Editing a nanobody against a MarR family regulator

The target is a DNA-binding MarR family transcriptional regulator from the Terrabacteria group.

Target sequence: MAADSEVPAAGADAPAALDPVIHAPARLRIMASLAGLADGDTIKFPRLQKVLGMTGGNLITHIRKLEGAGYVRSEKAGRTTTLSLTDSGRAAFHAYRQSLRDLLGSD

Starting nanobody, numbered sequentially along the chain: QVQLVESGGGMVQPGGSLRLSCAASGFTFGDYLESWVRRAPGKGPEWVSYILSLSGFIDYADSVKGRFTISRDNAKNTLYLQMNSLKPEDTALYYCARIPLGPSEPVPIIWGQGTQVTVSS

Co-folded model of the target and the binder:
């Protein structure tokens, strides 16, 4: 057997897929930033763009994918758009984090 | 393909500190999660912490919050775990791991070989 017996095996071997909408470079960063907001708080699009260092077009593209999944809400606030996680988005991000922990090691 | 090599383990008294390093070598950088996982004698793997390489998103197991700090030096392609206020229950073989971002099944995990940490009087 060539397997390294001292290396931890993949988690519980559940092929528990990581949510592919979240398990992507740009979208994970967006979800993490929005999850950091206090419940009920929002962030303006230009501010989120600055925090993430993304072009406006790239950010719009990924926000639309997250909205399509029901995870992010965008709303007009005067001259700009504000962004936040929906309840479904918060739950999905929590589940994603739990899936990562289970994949890496569950007692 | 990427190889991960941990170092910095050793023997230390309770209350002491150690800093673990995980040097990555090989091709492609990219977006990935990096993690520390430990295996105590007679126990299964226990996740310790992870960091998303480019954004600094960080999460810790409750048992280590406030005592351990994960960080990364992108220029050196090296992941760190600063461990302070060490306790005997922190004794374990510590591994680093990478999970590439993007759709994949099964989800690939790249493991290092581990470095031993022993906390005892």
């Amino acid at each position: 057997m060539a397997a390294d017996s001292e290396v931890p095996a993949a988690g519980a071997d559940a092929p528990a897929a990581l949510d592919p909408v979240i398990h992507a470079p740009a979208r994970l960063r967006i979800m993490a930033s929005l999850a950091g907001l206090a419940d009920g708080d929002t962030i303006k699009f230009p501010r989120l763009q600055k925090v993430l260092g993304m072009t406006g077009g790239n950010l719009i593209t990924h926000i639309r994918k997250l909205e399509g999944a029901g995870y992010v809400r965008s709303e007009k606030a005067g001259r700009t758009t504000t962004l936040s996680l929906t309840d479904s988005g918060r739950a999905a991000f929590h589940a994603y984090r739990q899936s990562l922990r289970d994949l890496l090691g569950s007692d | 393909q990427v190889q991960l090599v941990e170092s910095g383990g050793g023997m230390v008294q309770p209350g002491g500190s150690l800093r673990l390093s995980c040097a990555a070598s090989g091709f492609t950088f990219g977006d990935y999660l990096e993690s520390w996982v430990r295996r105590a004698p007679g126990k299964g793997p226990e996740w310790v912490s992870y960091i998303l390489s480019l954004s600094g998103f960080i999460d810790y197991a409750d048992s280590v919050k406030g005592r351990f700090t994960i960080s990364r030096d992108n220029a050196k392609n090296t992941l760190y775990l600063q461990m302070n206020s060490l306790k005997p229950e922190d004794t374990a073989l510590y591994y680093c791991a990478r999970i590439p971002l993007g759709p994949s099944e099964p989800v690939p995990i790249i493991w290092g070989q581990g470095t031993q940490v022993t906390v005892s009087s």

Every structure and outcome here is a computed prediction, unconfirmed by experiment.

The first mutant puts proline in place of Asp31 and tyrosine in place of Leu33 in the binder's CDR1, and aspartate in place of Pro100 in CDR3. It is predicted to bind less tightly than the starting design, which remains the baseline. Pro31 keeps the contact with target Pro25, and Tyr33 adds a hydrogen bond to target Tyr96, but binder positions 100 and 102 lose their backbone hydrogen bonds to target His23. That loss may outweigh the gain, though no single edit can be blamed.

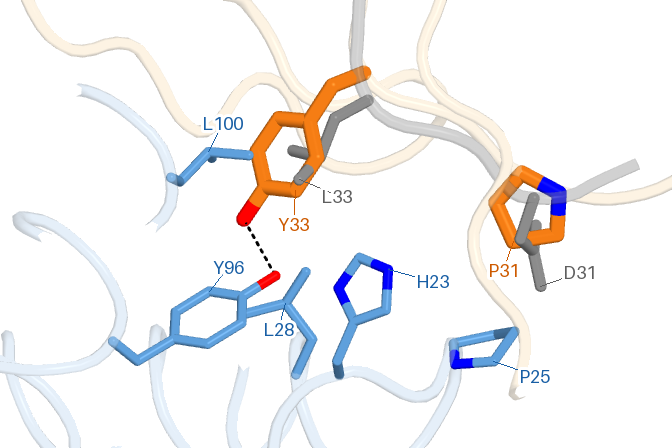
Tyrosine in place of Leu33 and proline in place of Asp31, with old side chains gray, new ones orange, and target residues including Pro25 and Tyr96 blue. Here and below, any dashes link polar atoms that lie close in one sampled model; the text goes by what most predictions agree on, which may be fewer bonds.

With isoleucine in place of Gly56 in CDR2, the binder performs better than the baseline in prediction. Glycine has no lasting contact, whereas isoleucine grazes target Arg29, Ala32, Ser33, Val51 and Leu52. Neighbouring binder Phe57 also gains contacts with target Leu28 and Tyr96, so the added hydrophobic bulk may help seat the loop. This mutant becomes the baseline.

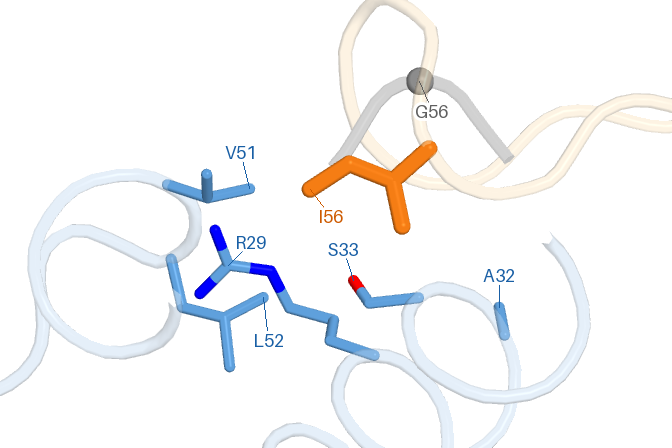
Isoleucine in place of Gly56 near target Arg29, Ala32 and Leu52, with the old binder laid onto the new pose.

Next comes tryptophan in place of Ile56, whose predicted binding is on par with the baseline. The large ring rests more fully against target Ser33, Val51 and Leu52, but binder Phe57 loses target Tyr96. These changes may cancel, and Ile56 stays.

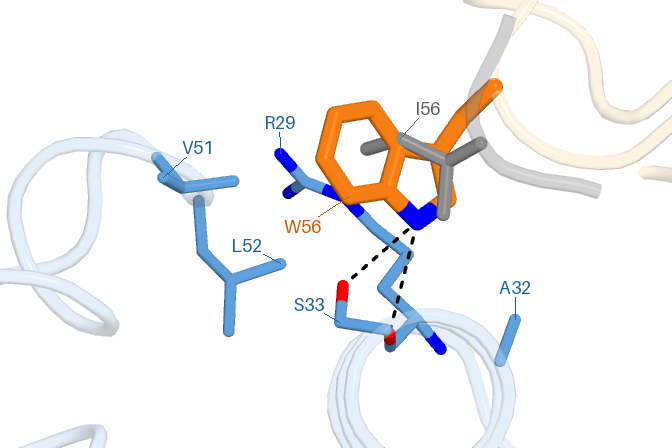
Tryptophan in place of Ile56, with target Ser33, Val51 and Leu52.

Another mutant combines tyrosine in place of Ser55 and leucine in place of Phe57 in CDR2 with glycine in place of Pro100 in CDR3. In a word, the prediction is better. Tyr55 finds no stable partner, Leu57 retains only target Phe93 from phenylalanine's broad patch, and Gly100 keeps the backbone hydrogen bond to target His23. Binder Asp31 gains a salt bridge to target Arg29, but the contacts do not clearly explain the improvement or single out an edit. All three edits enter the baseline.

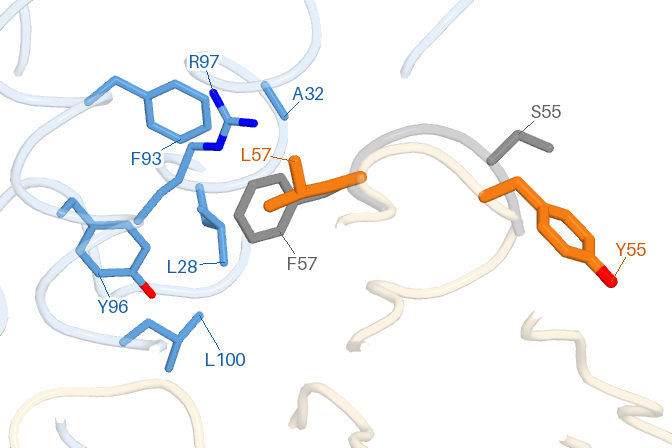
Leucine in place of Phe57 and tyrosine in place of Ser55, with target Leu28, Phe93 and Arg97.

The mutant with aspartate in place of Gly30 in CDR1 is predicted to bind about as tightly as the baseline. Neither residue engages the target steadily. Binder Asp31 and Ser53 lose their polar links to target Arg29, which suggests that neither link is essential. Gly30 stays.

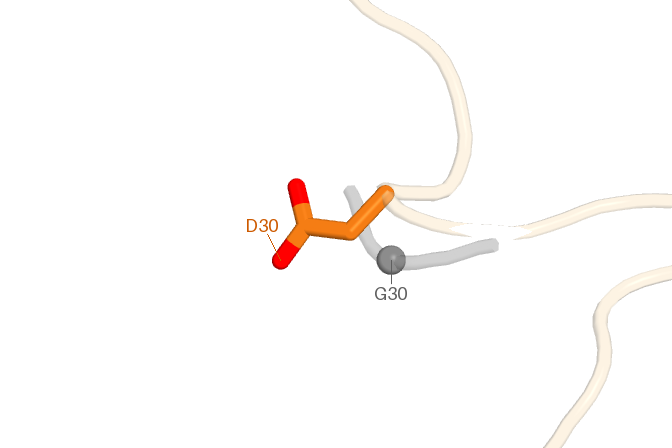
Aspartate in place of Gly30, with no target residue near enough to draw.

With glutamine in place of Ile56 in CDR2, plus asparagine in place of Ile99 and threonine in place of Gly100 in CDR3, predicted performance is far worse. In the baseline, Ile56 lies against target Arg29 and Ala32, Ile99 meets target Leu104, and Gly100 bonds to target His23. The mutant cannot be placed reliably on the target, so its contacts cannot be read. Making two hydrophobic positions polar together is a plausible cause, though threonine may contribute. None of these edits is kept.

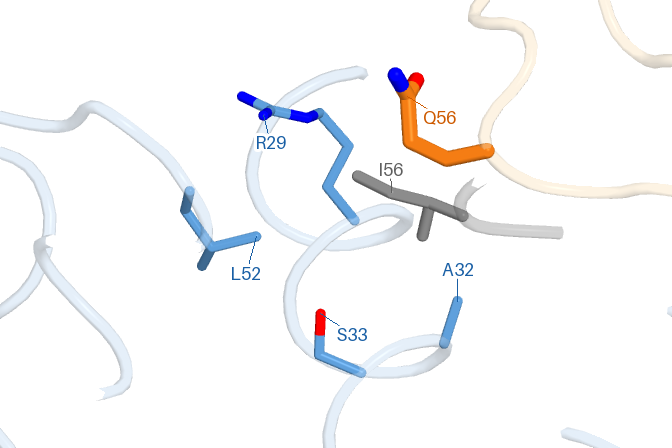
Glutamine in place of Ile56, with target Arg29, Ala32, Ser33 and Leu52.

For aspartate in place of Ser53 in CDR2, computed binding is stronger than that of the baseline. Serine's hydrogen bond to target Arg29 becomes a salt bridge, with no other contact changing. Pairing a negative carboxylate with this positive side chain on a target helix is the likely reason for the gain. Asp53 joins the baseline.

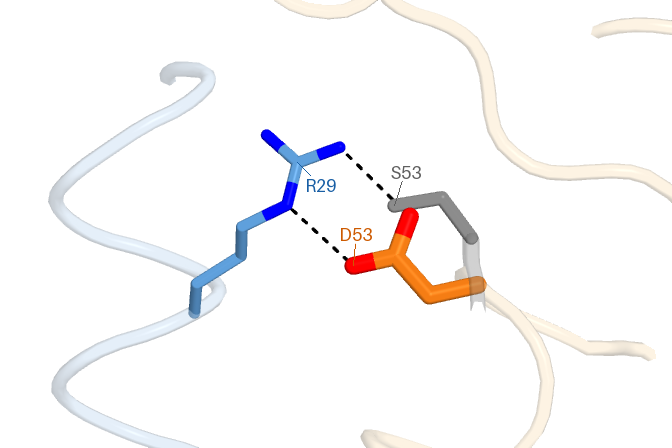
Aspartate in place of Ser53, beside target Arg29.

The predicted verdict on aspartate in place of Gly102 in CDR3 is neutral. Glycine's hydrogen bond to the backbone of target His23 disappears, and aspartate only brushes target Pro25. Binder Val107 gains a contact with target His23, which may compensate. The baseline keeps Gly102.

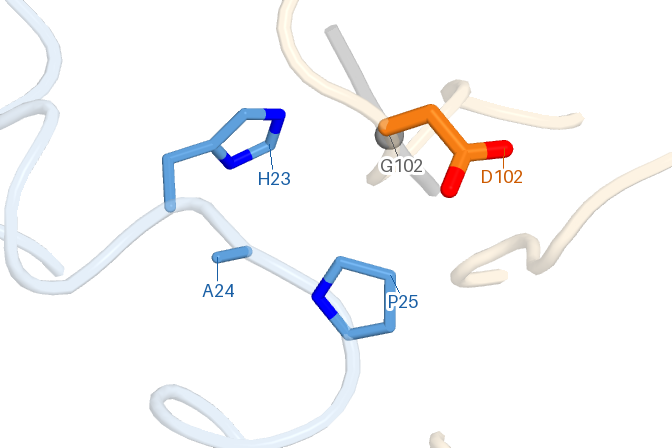
Aspartate in place of Gly102, with target His23, Ala24 and Pro25.

A mutant carrying aspartate in place of Ser104 in CDR3 is expected to bind about as tightly as the baseline. Neither side chain holds a contact with the target, so the added charge apparently has nothing to pair with. The edit is set aside.

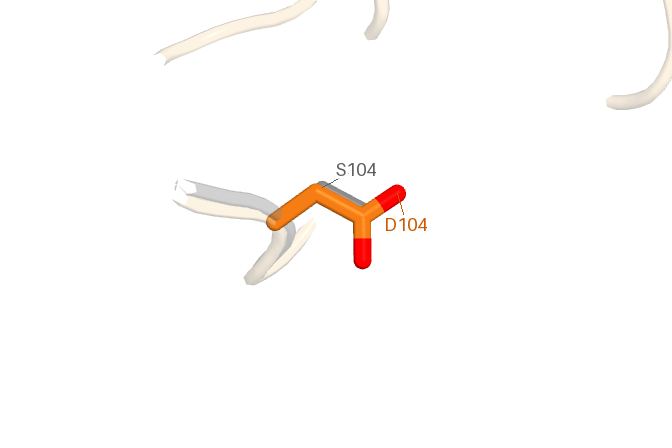
Aspartate in place of Ser104, with no target residue within drawing range.

Phenylalanine in place of Leu52, tyrosine in place of Leu57 and glycine in place of Asp59, all in the binder's CDR2, together perform worse than the baseline in prediction. Phe52 meets target Leu28 and Arg29 as leucine does, and Tyr57 reaches target Ala32 and Arg97 as well as Phe93. Gly59, however, gives up aspartate's salt bridge to target Arg97. Elsewhere, binder Trp47 loses target Leu104 and binder Asp31 loses target Arg29, while binder Arg39 pairs with target Asp107. Removing the charge at 59 is a reasonable suspect, but it is not tested alone. The baseline stands.

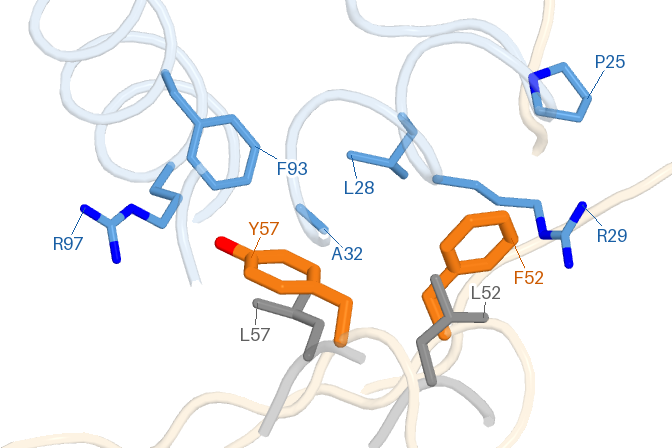
Tyrosine in place of Leu57 and phenylalanine in place of binder Leu52, with target Leu28, Arg29, Phe93 and Arg97.

For alanine in place of Ile99 in CDR3, modelled binding matches the baseline. The short side chain no longer reaches target Leu104, although binder Ser35 now does. Binder Gly102 also loses its bond to target His23, and binder Val107 parts from target Leu18. Bulk at 99 thus seems dispensable, but with no gain Ile99 stays.

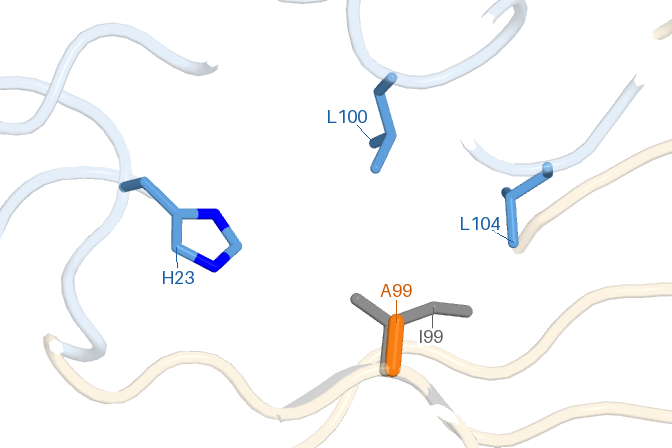
Alanine in place of Ile99, with target His23, Leu100 and Leu104.

Methionine in place of Ile56 in CDR2 is, in a word, neutral in prediction. The flexible chain keeps the contact with target Arg29 and extends to target Leu52. As with tryptophan, reaching further seems to add little once a hydrophobic side chain is present. Ile56 is retained.

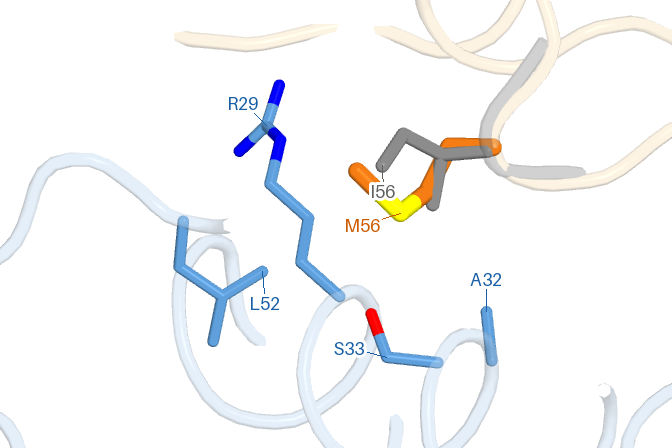
Methionine in place of Ile56, with target Arg29 and Leu52.

The mutant with valine in place of Ile99 is predicted to bind about as tightly as the baseline. Although a carbon smaller, valine still touches target Leu104, and binder Ser35 joins it there. This fits the tolerance for alanine at this CDR3 position, and the baseline is unchanged.

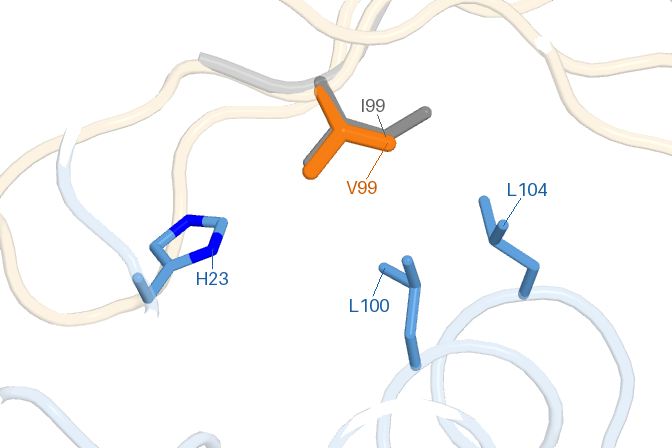
Valine in place of Ile99, with target His23, Leu100 and Leu104.

With asparagine in place of Gly100 in CDR3, computed performance is level with the baseline. The hydrogen bond from this position to target His23 survives, presumably because it uses the binder's backbone and asparagine still permits the geometry. Binder Gly102 loses its own bond to that histidine and binder Val107 loses target Leu103, at no evident cost. Gly100 stays.

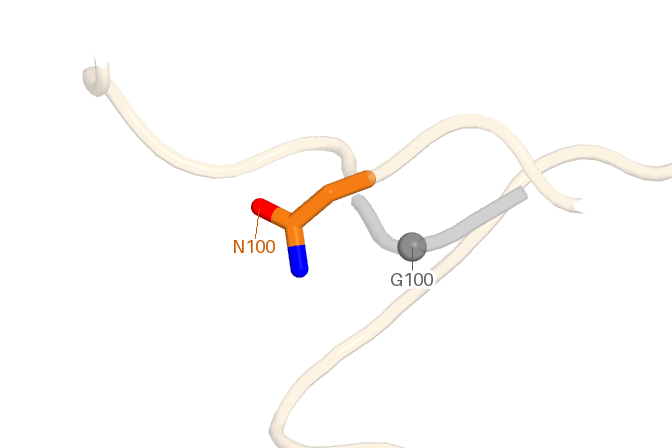
Asparagine in place of Gly100, with no target residue close enough to show.

The next mutant has leucine in place of Tyr50 and glutamine in place of Asp53 in CDR2, with threonine in place of Gly102 in CDR3. Its predicted binding is weaker than that of the baseline. Leu50 preserves the contact with target Leu100, and binder Leu33 gains target Leu28, but Gln53 loses the salt bridge to target Arg29 and Thr102 the backbone bond to target His23. The earlier gain from Asp53 points to the lost charge, without clearing the other edits. All three are dropped.

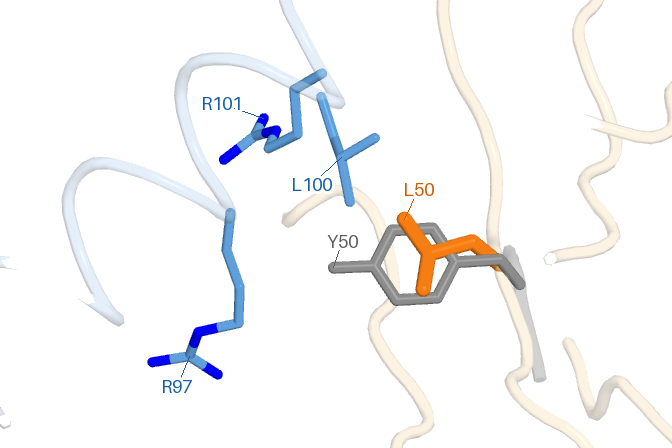
Leucine in place of Tyr50, with target Arg97, Leu100 and Arg101.

For tryptophan in place of Tyr50 in CDR2, the prediction comes out neutral. Tyrosine leans on target Leu100, while tryptophan also spreads over target Arg97, Arg101 and Leu104. The contacts do not explain why this wider coverage earns nothing. Tyr50 stays.

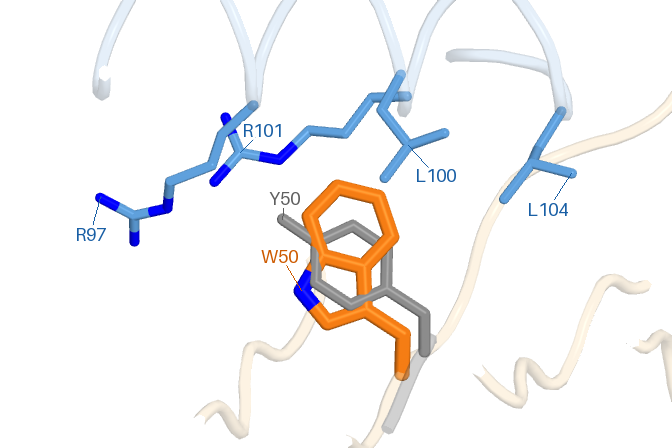
Tryptophan in place of Tyr50, with target Arg97, Leu100, Arg101 and Leu104.

The mutant with alanine in place of Glu105 in CDR3 is expected to bind about as tightly as the baseline. Neither residue has a consistent partner on the target, so this charge probably contributes little. The edit is not adopted.

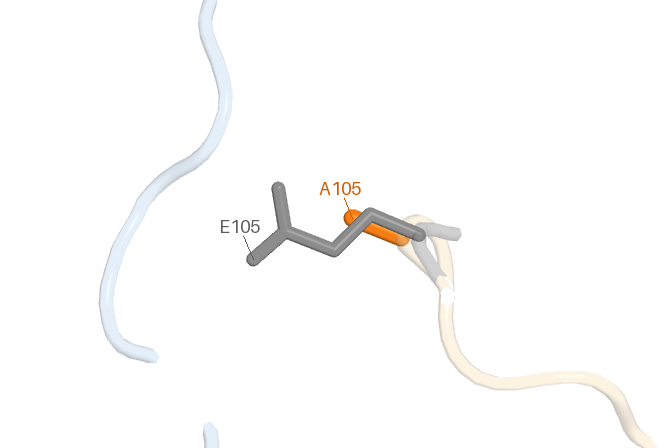
Alanine in place of Glu105, with no target residue near enough to appear.

The best design overall carries aspartate in place of Ser53, tyrosine in place of Ser55, isoleucine in place of Gly56, leucine in place of Phe57 and glycine in place of Pro100. It is predicted to bind far better than the starting nanobody, and its interface is modelled with confidence.

Final sequence: QVQLVESGGGMVQPGGSLRLSCAASGFTFGDYLESWVRRAPGKGPEWVSYILDLYILIDYADSVKGRFTISRDNAKNTLYLQMNSLKPEDTALYYCARIGLGPSEPVPIIWGQGTQVTVSS

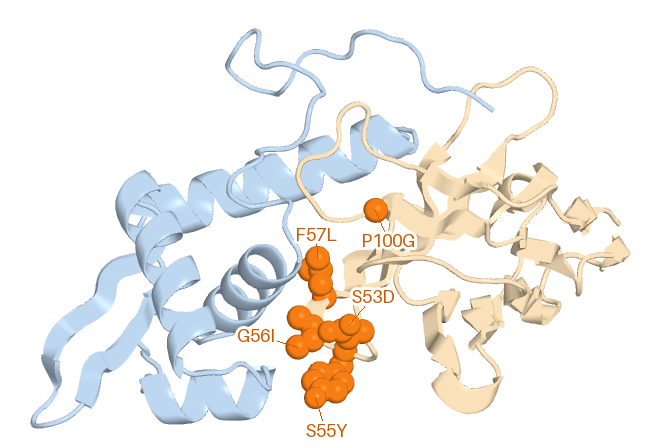
The whole final complex, with the target pale blue, the binder pale orange and the side chains that differ from the start as orange spheres.

Against this target, the predictions favor hydrophobic cover for its helical leucines and acidic partners for Arg29 and Arg97. Binder Leu33 and Tyr50 cover target Leu100, binder Val107 and Ile109 cover target Leu103, and binder Ile99 joins framework Val37, Trp47 and Trp111 around target Leu104. Binder Leu52 and Leu101 meet target Leu28, and binder Leu57 meets target Phe93. The clearest preferences, each shown by a single edit, are aspartate at binder position 53, facing target Arg29, and a hydrophobic side chain at 56, where isoleucine, methionine and tryptophan serve about equally. Binder Asp59, paired with target Arg97, also looks worth keeping, as does at least one CDR3 backbone hydrogen bond to target His23.

The predictions disfavor combinations that remove the acid at binder position 53 or 59, break both backbone bonds to target His23, or turn 56 and 99 polar, although each warning rests on a mutant with several edits. They show no reward for tryptophan at 50, for going larger than isoleucine at 56, or for changing charge at binder positions 30, 104 and 105, which lack a steady partner on the target.